The target is a STAS domain-containing protein from an Acidobacteriota bacterium. Its site is a mostly helical surface where nonpolar side chains lie among charged ones.

Target sequence: MGKSRRIMQKVRTPVLIQRLPARFNAGQVRAIMQELQPFLKADRPRVVFDLSQVEEMDAASVDMLLQCMSDASKRDGDVKLVSPSVRAMVILELTQLDRLFEIFESPEEASASFGGPFTASQTEDLLLGLPSASLGHLEAEQA

The starting binder is an 80-residue helical miniprotein: RRRRRMEERMKIAKEFFLVLEEEKRKNPEAFEKFIKAMEEELKGEEPSEETLEFRRKYNVSPLRYYIERYRRLLEEARAA

Computed backbone of the complex, before any changes:
Amino acid sequence: MGKSRRIMQKVRTPVLIQRLPARFNAGQVRAIMQELQPFLKADRPRVVFDLSQVEEMDAASVDMLLQCMSDASKRDGDVKLVSPSVRAMVILELTQLDRLFEIFESPEEASASFGGPFTASQTEDLLLGLPSASLGHLEAEQA
Amino acid sequence: RRRRRMEERMKIAKEFFLVLEEEKRKNPEAFEKFIKAMEEELKGEEPSEETLEFRRKYNVSPLRYYIERYRRLLEEARAA
């Protein structure tokens, strides 16, 4: 008699770690949101935005962050922020988004904060959380 | 309870960023000085001579002055 029904076949979506571009503005927002749609429509989406390279934000980029949080919250998920650059942190404080989003120093800390009792053995994979191509691309592509 | 507070904060953030965009458009010189003061503070750089003069004149850092200014503008927009 198998008891495997108690393991998490069901599934949580993996933690998505998305690095935002240096010019995070209206010109980039639509493409980023299109890429995020499948993840935001999952059950309990877990999204992390890496702001370490962000040097420009505007009203469209702030609206994108709010829309992602709204979409994730409707499905009992969350959106977390990592490593805001100085410029990004200024905007977060001005808009009071620093009171809405949890902000972490590293993607590993943000991913771990989603924790769950069953996912301990899966958590290491989720902490590396990007699709393999995206993570490998970032580490290998640009020197 | 957490969701209701989150929804309220999302509404406030949207309202504030509209206030921020309007202030940037109407008062671009003051907005840029505020951005520079924020960057100075967050980077931990030595204060500029302009910042030191501001502190002597107003007894408050430019960063704290402009944060309070924008908080007041947000509160006024919400009351309307």
């Amino acid at each position: 008699m198998g008891k495997s029904r108690r393991i998490m076949q069901k599934v949580r979506t993996p933690v998505l770690i998305q690095r935002l571009p240096a010019r995070f503005n209206a010109g980039q927002v639509r493409a980023i949101m299109q890429e995020l749609q499948p993840f935001l429509k999952a059950d309990r989406p877990r999204v992390v935005f890496d702001l370490s390279q962000v040097e420009e934000m505007d009203a469209a980029s702030v609206d994108m962050l709010l829309q992602c949080m709204s979409d994730a919250s409707k499905r009992d998920g969350d959106v977390k922020l990592v490593s805001p650059s100085v410029r990004a942190m200024v905007i977060l404080e001005l808009t009071q988004l620093d009171r809405l989003f949890e902000i972490f120093e590293s993607p590993e800390e943000a991913s771990a904060s989603f924790g769950g009792p069953f996912t301990a053995s899966q958590t290491e994979d989720l902490l590396l959380g990007l699709p393999s191509a995206s993570l490998g691309h970032l580490e290998a592509e640009q020197a | 309870r957490r969701r209701r507070r989150m929804e309220e904060r999302m509404k406030i953030a949207k309202e504030f960023f509209l206030v921020l965009e309007e202030e940037k458009r109407k008062n671009p010189e003051a907005f840029e000085k505020f951005i520079k003061a924020m960057e100075e503070e967050l980077k931990g750089e030595e204060p500029s001579e302009e910042t030191l003069e501001f502190r002597r004149k107003y007894n408050v850092s430019p960063l704290r002055y402009y944060i309070e200014r924008y908080r007041r503008l947000l509160e006024e927009a919400r009351a309307a």

Its first helix lies against the target's Ala59, Val62, Leu66, Leu94 and Leu100, and its second against the target's Val86, Arg87, Val90 and Glu93. All structures and binding effects here are computed predictions, and none is measured. Each step alters the parent, the best design so far.

What comes of tryptophan in place of Phe17 and alanine in place of Arg71?

Predicted binding is essentially unchanged, and the parent stays. In the binder's first helix, the larger ring keeps the target's Ala59 and Val62 and also reaches Asp58, Ile91 and Thr95, without evident benefit. Neither residue at binder position 71 holds a steady contact.

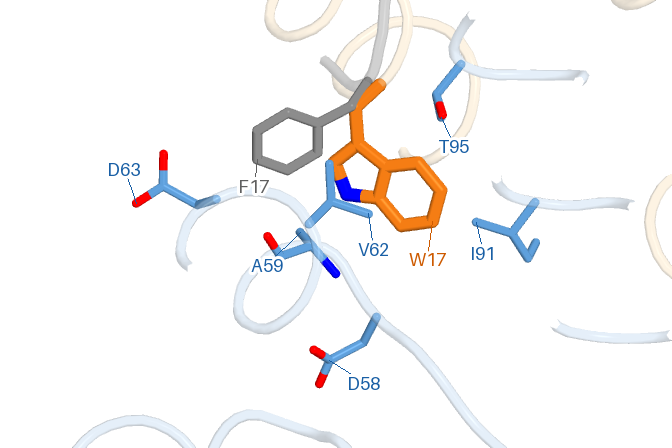
Tryptophan (orange, new) in place of Phe17 (gray, old), near the target's Ala59, Val62 and Ile91 (blue). Each close-up shows one of several predicted models, with close polar atoms joined by dashes; the text counts only contacts that most of the models share.

How does leucine in place of Ala13 fare?

It is predicted to impair binding and is dropped. Alanine, on the first helix, only grazes the target's Leu66, Thr95 and Leu97. With leucine the binder cannot be placed reliably, perhaps because the space is too tight.

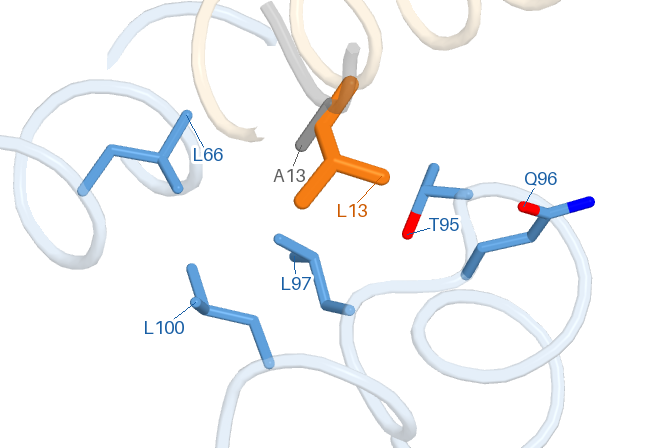
Leucine in place of Ala13, near the target's Leu66, Thr95 and Leu97.

What about lysine in place of Arg9 and serine in place of Ala13?

The design is predicted to bind more tightly and becomes the parent. Lysine rests on the target's Leu100, which arginine only brushed. Serine hydrogen-bonds to the target's backbone at Thr95 and Gln96 and meets Leu97. The binder shifts, its Met6 leaving the target's Leu100 and its Phe16 leaving Leu94. Either replacement could be responsible for the gain.

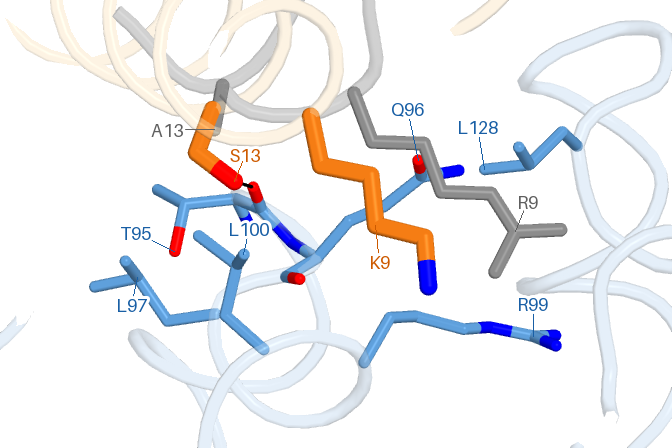
Serine in place of Ala13 and lysine in place of Arg9, near the target's Thr95, Gln96 and Leu100, with the old binder overlaid on the new pose.

What follows from leucine in place of Phe17 and phenylalanine in place of Leu42?

Predicted binding is sharply reduced, so both are discarded. Phe17 spanned the target's Asp58, Ala59, Val62, Ile91 and Thr95, while Leu42, on the second helix, touched Met89 and Val90. No dependable pose emerges to show which change does the harm.

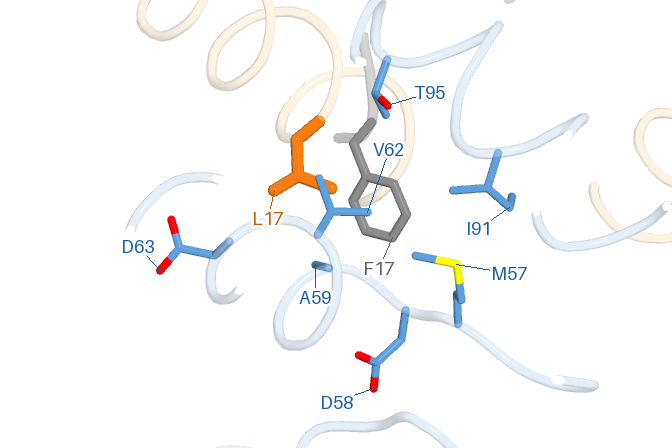
Leucine in place of Phe17, near the target's Ala59, Val62 and Ile91.

And lysine in place of Leu42?

Predicted binding is improved, and lysine is carried forward. The binder repositions, and where leucine touched the target's Met89 and Val90, lysine lies along Val86 and Met89 and forms a salt bridge with Glu93. A greasy stem with a positive tip seems to suit this mixed patch.

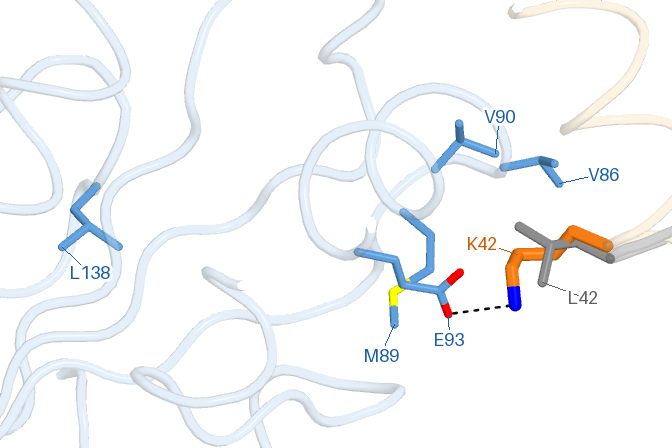
Lysine in place of Leu42, near the target's Val86, Met89 and Glu93.

What does phenylalanine in place of Met10 do?

This replacement is predicted to diminish binding and is set aside. Both first-helix side chains cover the target's Leu66, Met69, Ser70 and Leu100. The binder's Met6 loses touch with the target's Met69, but the contacts offer little other explanation.

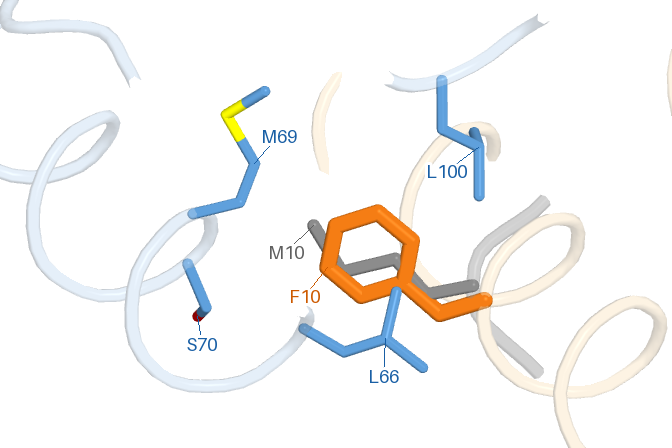
Phenylalanine in place of Met10, near the target's Leu66, Met69 and Leu100.

How do methionine in place of Arg71 and valine in place of Arg78 compare?

Predicted binding is about the same, and the parent stands. Both sit in the fourth helix. Arg71 touched the target's Gln96 but lay near the like-charged Arg99, so giving up both may even out. Binder position 78 has no lasting contact either way.

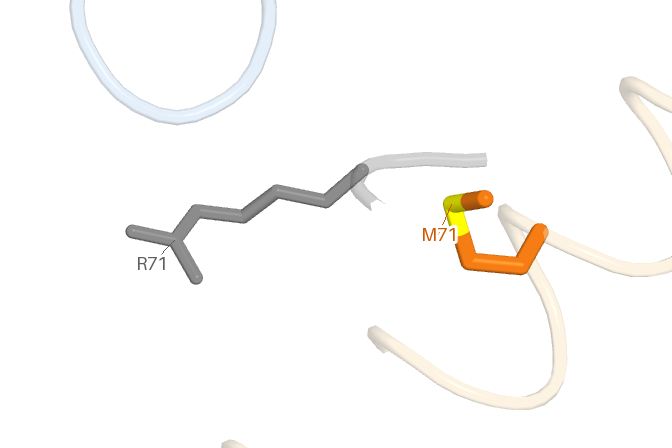
Methionine in place of Arg71, with the old binder overlaid on the new pose and no target residue close enough to draw.

What happens with arginine in place of Glu21?

It leaves predicted binding much as it was and is not kept. The first-helix glutamate skimmed the target's Met57, Asp58 and Ala59, whereas arginine finds no steady partner. As the binder shifts, it gains contacts with the target's Val86, Val90 and Leu94 but loses others with Ser70, Thr95 and Leu100, which may cancel.

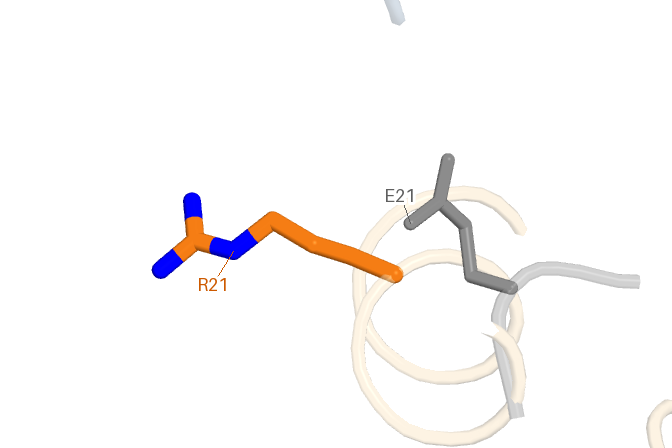
Arginine in place of Glu21, with the old binder overlaid on the new pose and no target residue near enough to show.

What of phenylalanine in place of Met10 together with arginine in place of Phe16?

The pair is predicted to boost binding greatly and becomes the parent. Phe10 covers the same patch as methionine. Arg16 keeps the old ring's contacts with the target's Thr95 and Gln96 and adds a hydrogen bond to the backbone of Leu94, which the binder's Tyr70 now also touches. Since Phe10 alone was unfavorable, the gain probably comes from arginine or the combination.

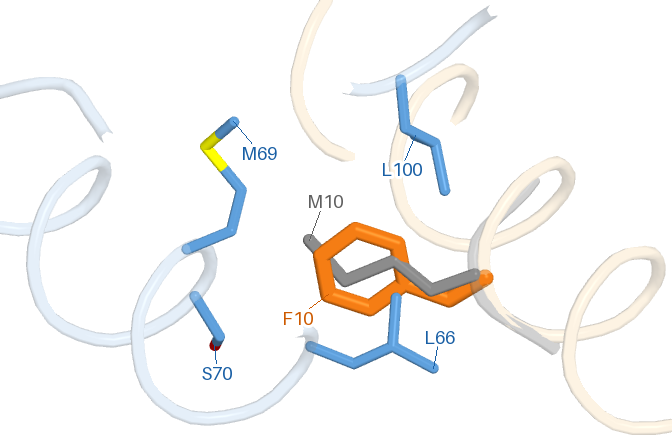
Phenylalanine in place of Met10, beside the target's Leu66, Met69, Ser70 and Leu100.

Where do arginine in place of Met6 and methionine in place of Ile35 lead?

The design is predicted to bind far more weakly, and the parent remains. Arginine hydrogen-bonds to the target's Ser73, where Met6 simply rested. Met35, on the second helix, keeps the target's Arg87 and Val90 and adds Ile91. These contacts do not explain the loss.

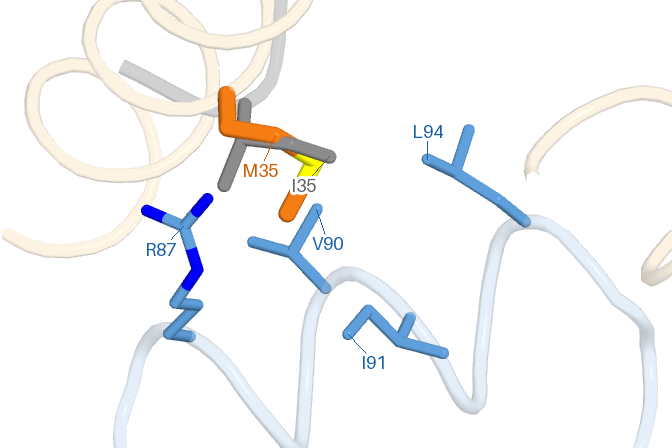
Methionine in place of Ile35, near the target's Arg87, Val90 and Ile91.

What results from methionine in place of Glu39 and proline in place of Glu46?

Predicted binding is reduced, and neither is retained. Met39 still lies against the target's Val86 and Arg87 but cannot form glutamate's salt bridge to Arg87, a plausible cost. The binder's Ile35 and Tyr70 also lose the target's Val90 and Leu94, respectively. Binder position 46, in a loop, has no steady contact before or after.

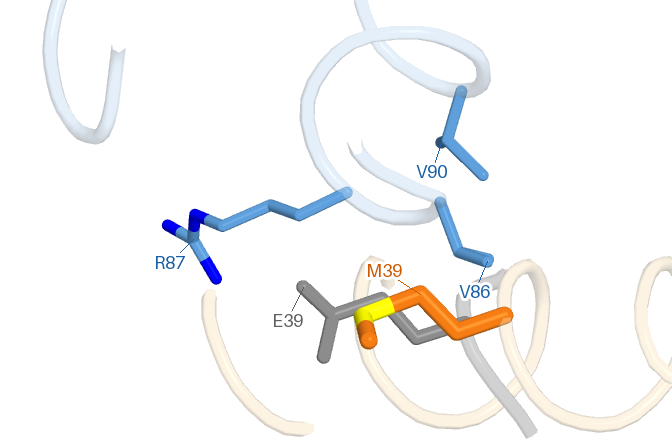
Methionine in place of Glu39, near the target's Val86 and Arg87.

How about leucine in place of both Ser13 and Phe17?

Together they are predicted to impair binding severely and are dropped. No reliable pose is found. Leucine can supply neither serine's hydrogen bond to the target's Thr95 backbone nor the ring's broad surface, and each replacement has already appeared in a weaker prediction.

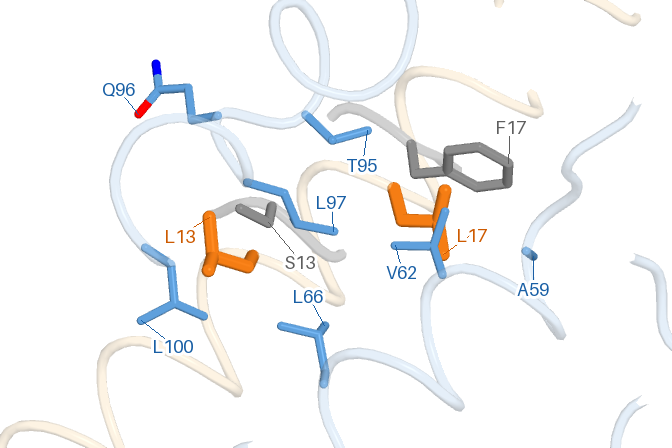
Leucine in place of both Ser13 and Phe17, near the target's Val62, Thr95 and Leu97.

And alanine in place of Ser13 with leucine in place of Glu21?

Predicted binding is greatly reduced, so the parent stays. Alanine still meets the target's Leu97 but loses the bond to Thr95. In this parent Glu21 touches the target's Asp58 and hydrogen-bonds to the Ala59 backbone, while leucine hardly reaches Ala59. Either missing bond could matter.

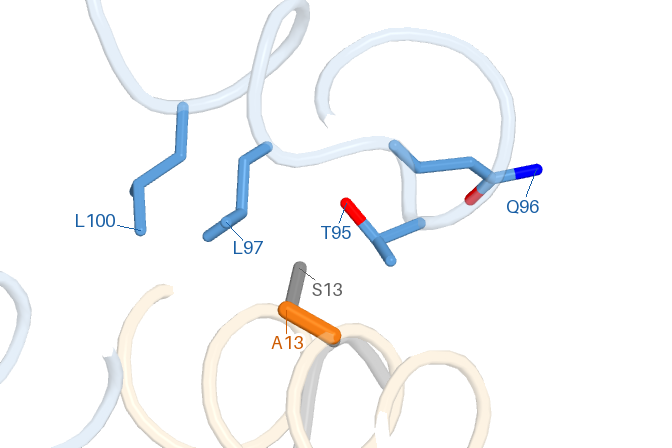
Alanine in place of Ser13, near the target's Thr95 and Leu97.

What does methionine in place of Ile35 do alone?

The binder is predicted to bind more weakly, and isoleucine stays. Methionine again adds the target's Ile91 to Arg87 and Val90, and the pose moves. Compact, branched isoleucine may fit better. The milder loss suggests that Arg6 added to the earlier one.

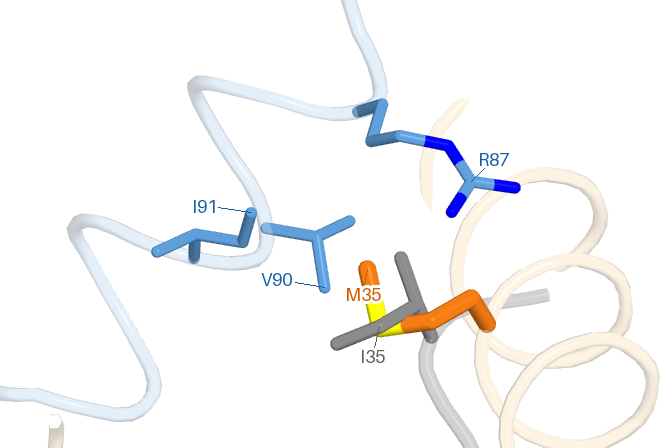
Methionine in place of Ile35, near the target's Arg87, Val90 and Ile91, with the old binder overlaid on the new pose.

What comes of methionine in place of Glu32 and aspartate in place of Glu39?

They are predicted to diminish binding steeply and are left behind. Both second-helix glutamates formed salt bridges with the target's Arg87. Methionine has no charge and aspartate may be too short, though the pose is too uncertain to tell.

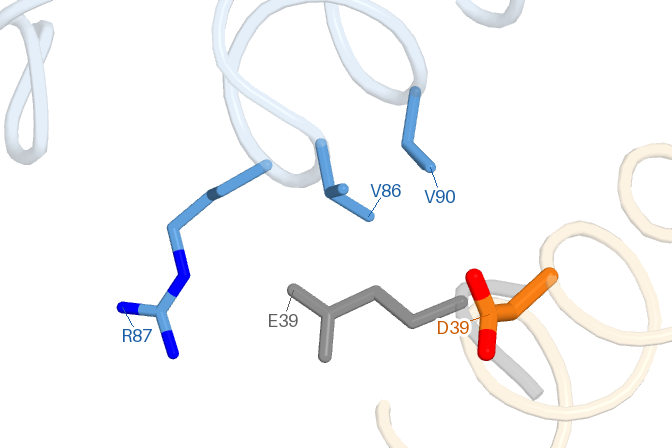
Aspartate in place of Glu39, near the target's Val86 and Arg87.

How do glutamine in place of Met6 and tyrosine in place of Phe10 fare?

Predicted binding is much reduced, and both are discarded. Glutamine gives up the target's Ser73 and only brushes Leu100. Tyrosine keeps phenylalanine's contacts, but its hydroxyl may sit poorly on the largely nonpolar patch. The two effects cannot be separated.

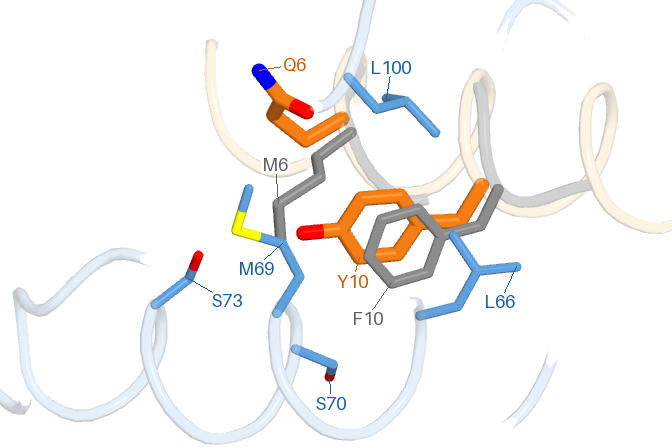
Glutamine in place of Met6 and tyrosine in place of Phe10, near the target's Leu66, Ser73 and Leu100.

What about leucine in place of Glu21 and arginine in place of Lys42?

The design is predicted to bind much more weakly, and the parent holds. Leucine again forfeits the hydrogen bond to the target's Ala59. Arginine keeps the salt bridge with the target's Glu93 but loses Val90. Leu21 features in two large losses, making it a suspect, though it is never tested alone.

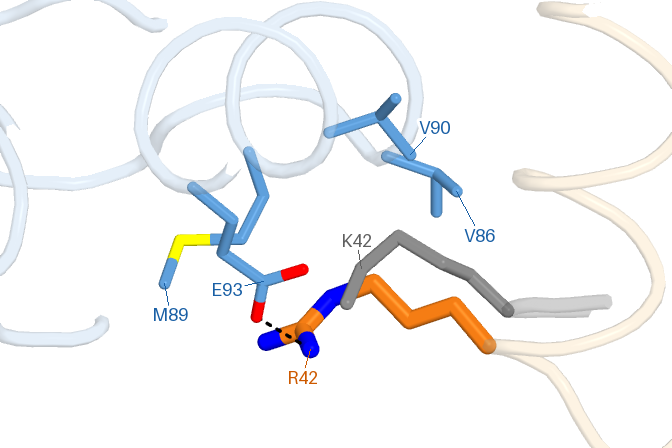
Arginine in place of Lys42, near the target's Val86, Val90 and Glu93.

The best design overall carries Lys9, Phe10, Ser13, Arg16 and Lys42. Its interface is confidently modelled, and it is predicted to bind far more tightly than the start.

Final sequence: RRRRRMEEKFKISKERFLVLEEEKRKNPEAFEKFIKAMEEEKKGEEPSEETLEFRRKYNVSPLRYYIERYRRLLEEARAA

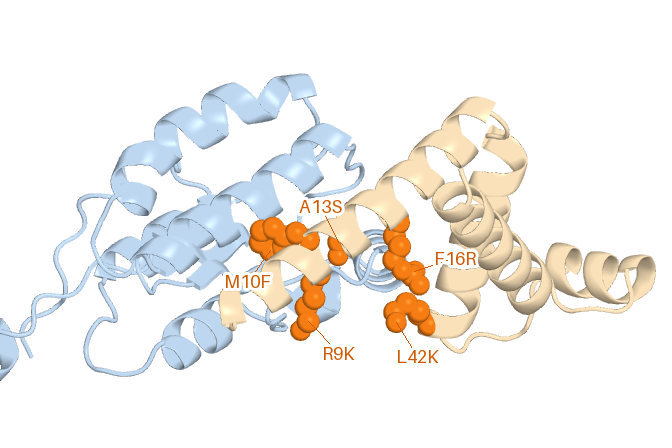
The whole final complex, with the target pale blue, the binder pale orange and side chains that differ from the start as orange spheres.

On the binder's first helix, the predictions favor an aromatic ring at 17 over the target's Val62 and Ile91, and nonpolar side chains at 6 and 10, with Phe10 favored only alongside Arg16. They also favor a small Ser13, a long Arg16 and Glu21, which hydrogen-bond to the target's backbone. On the second helix, they favor isoleucine at 35, glutamates at 32 and 39 facing the target's Arg87, and lysine at 42 facing Glu93. They argue against leucine at binder position 13, methionine at 35 and, on the evidence of paired replacements, leucine at 17 or 21. Extra contacts alone do not ensure tighter predicted binding.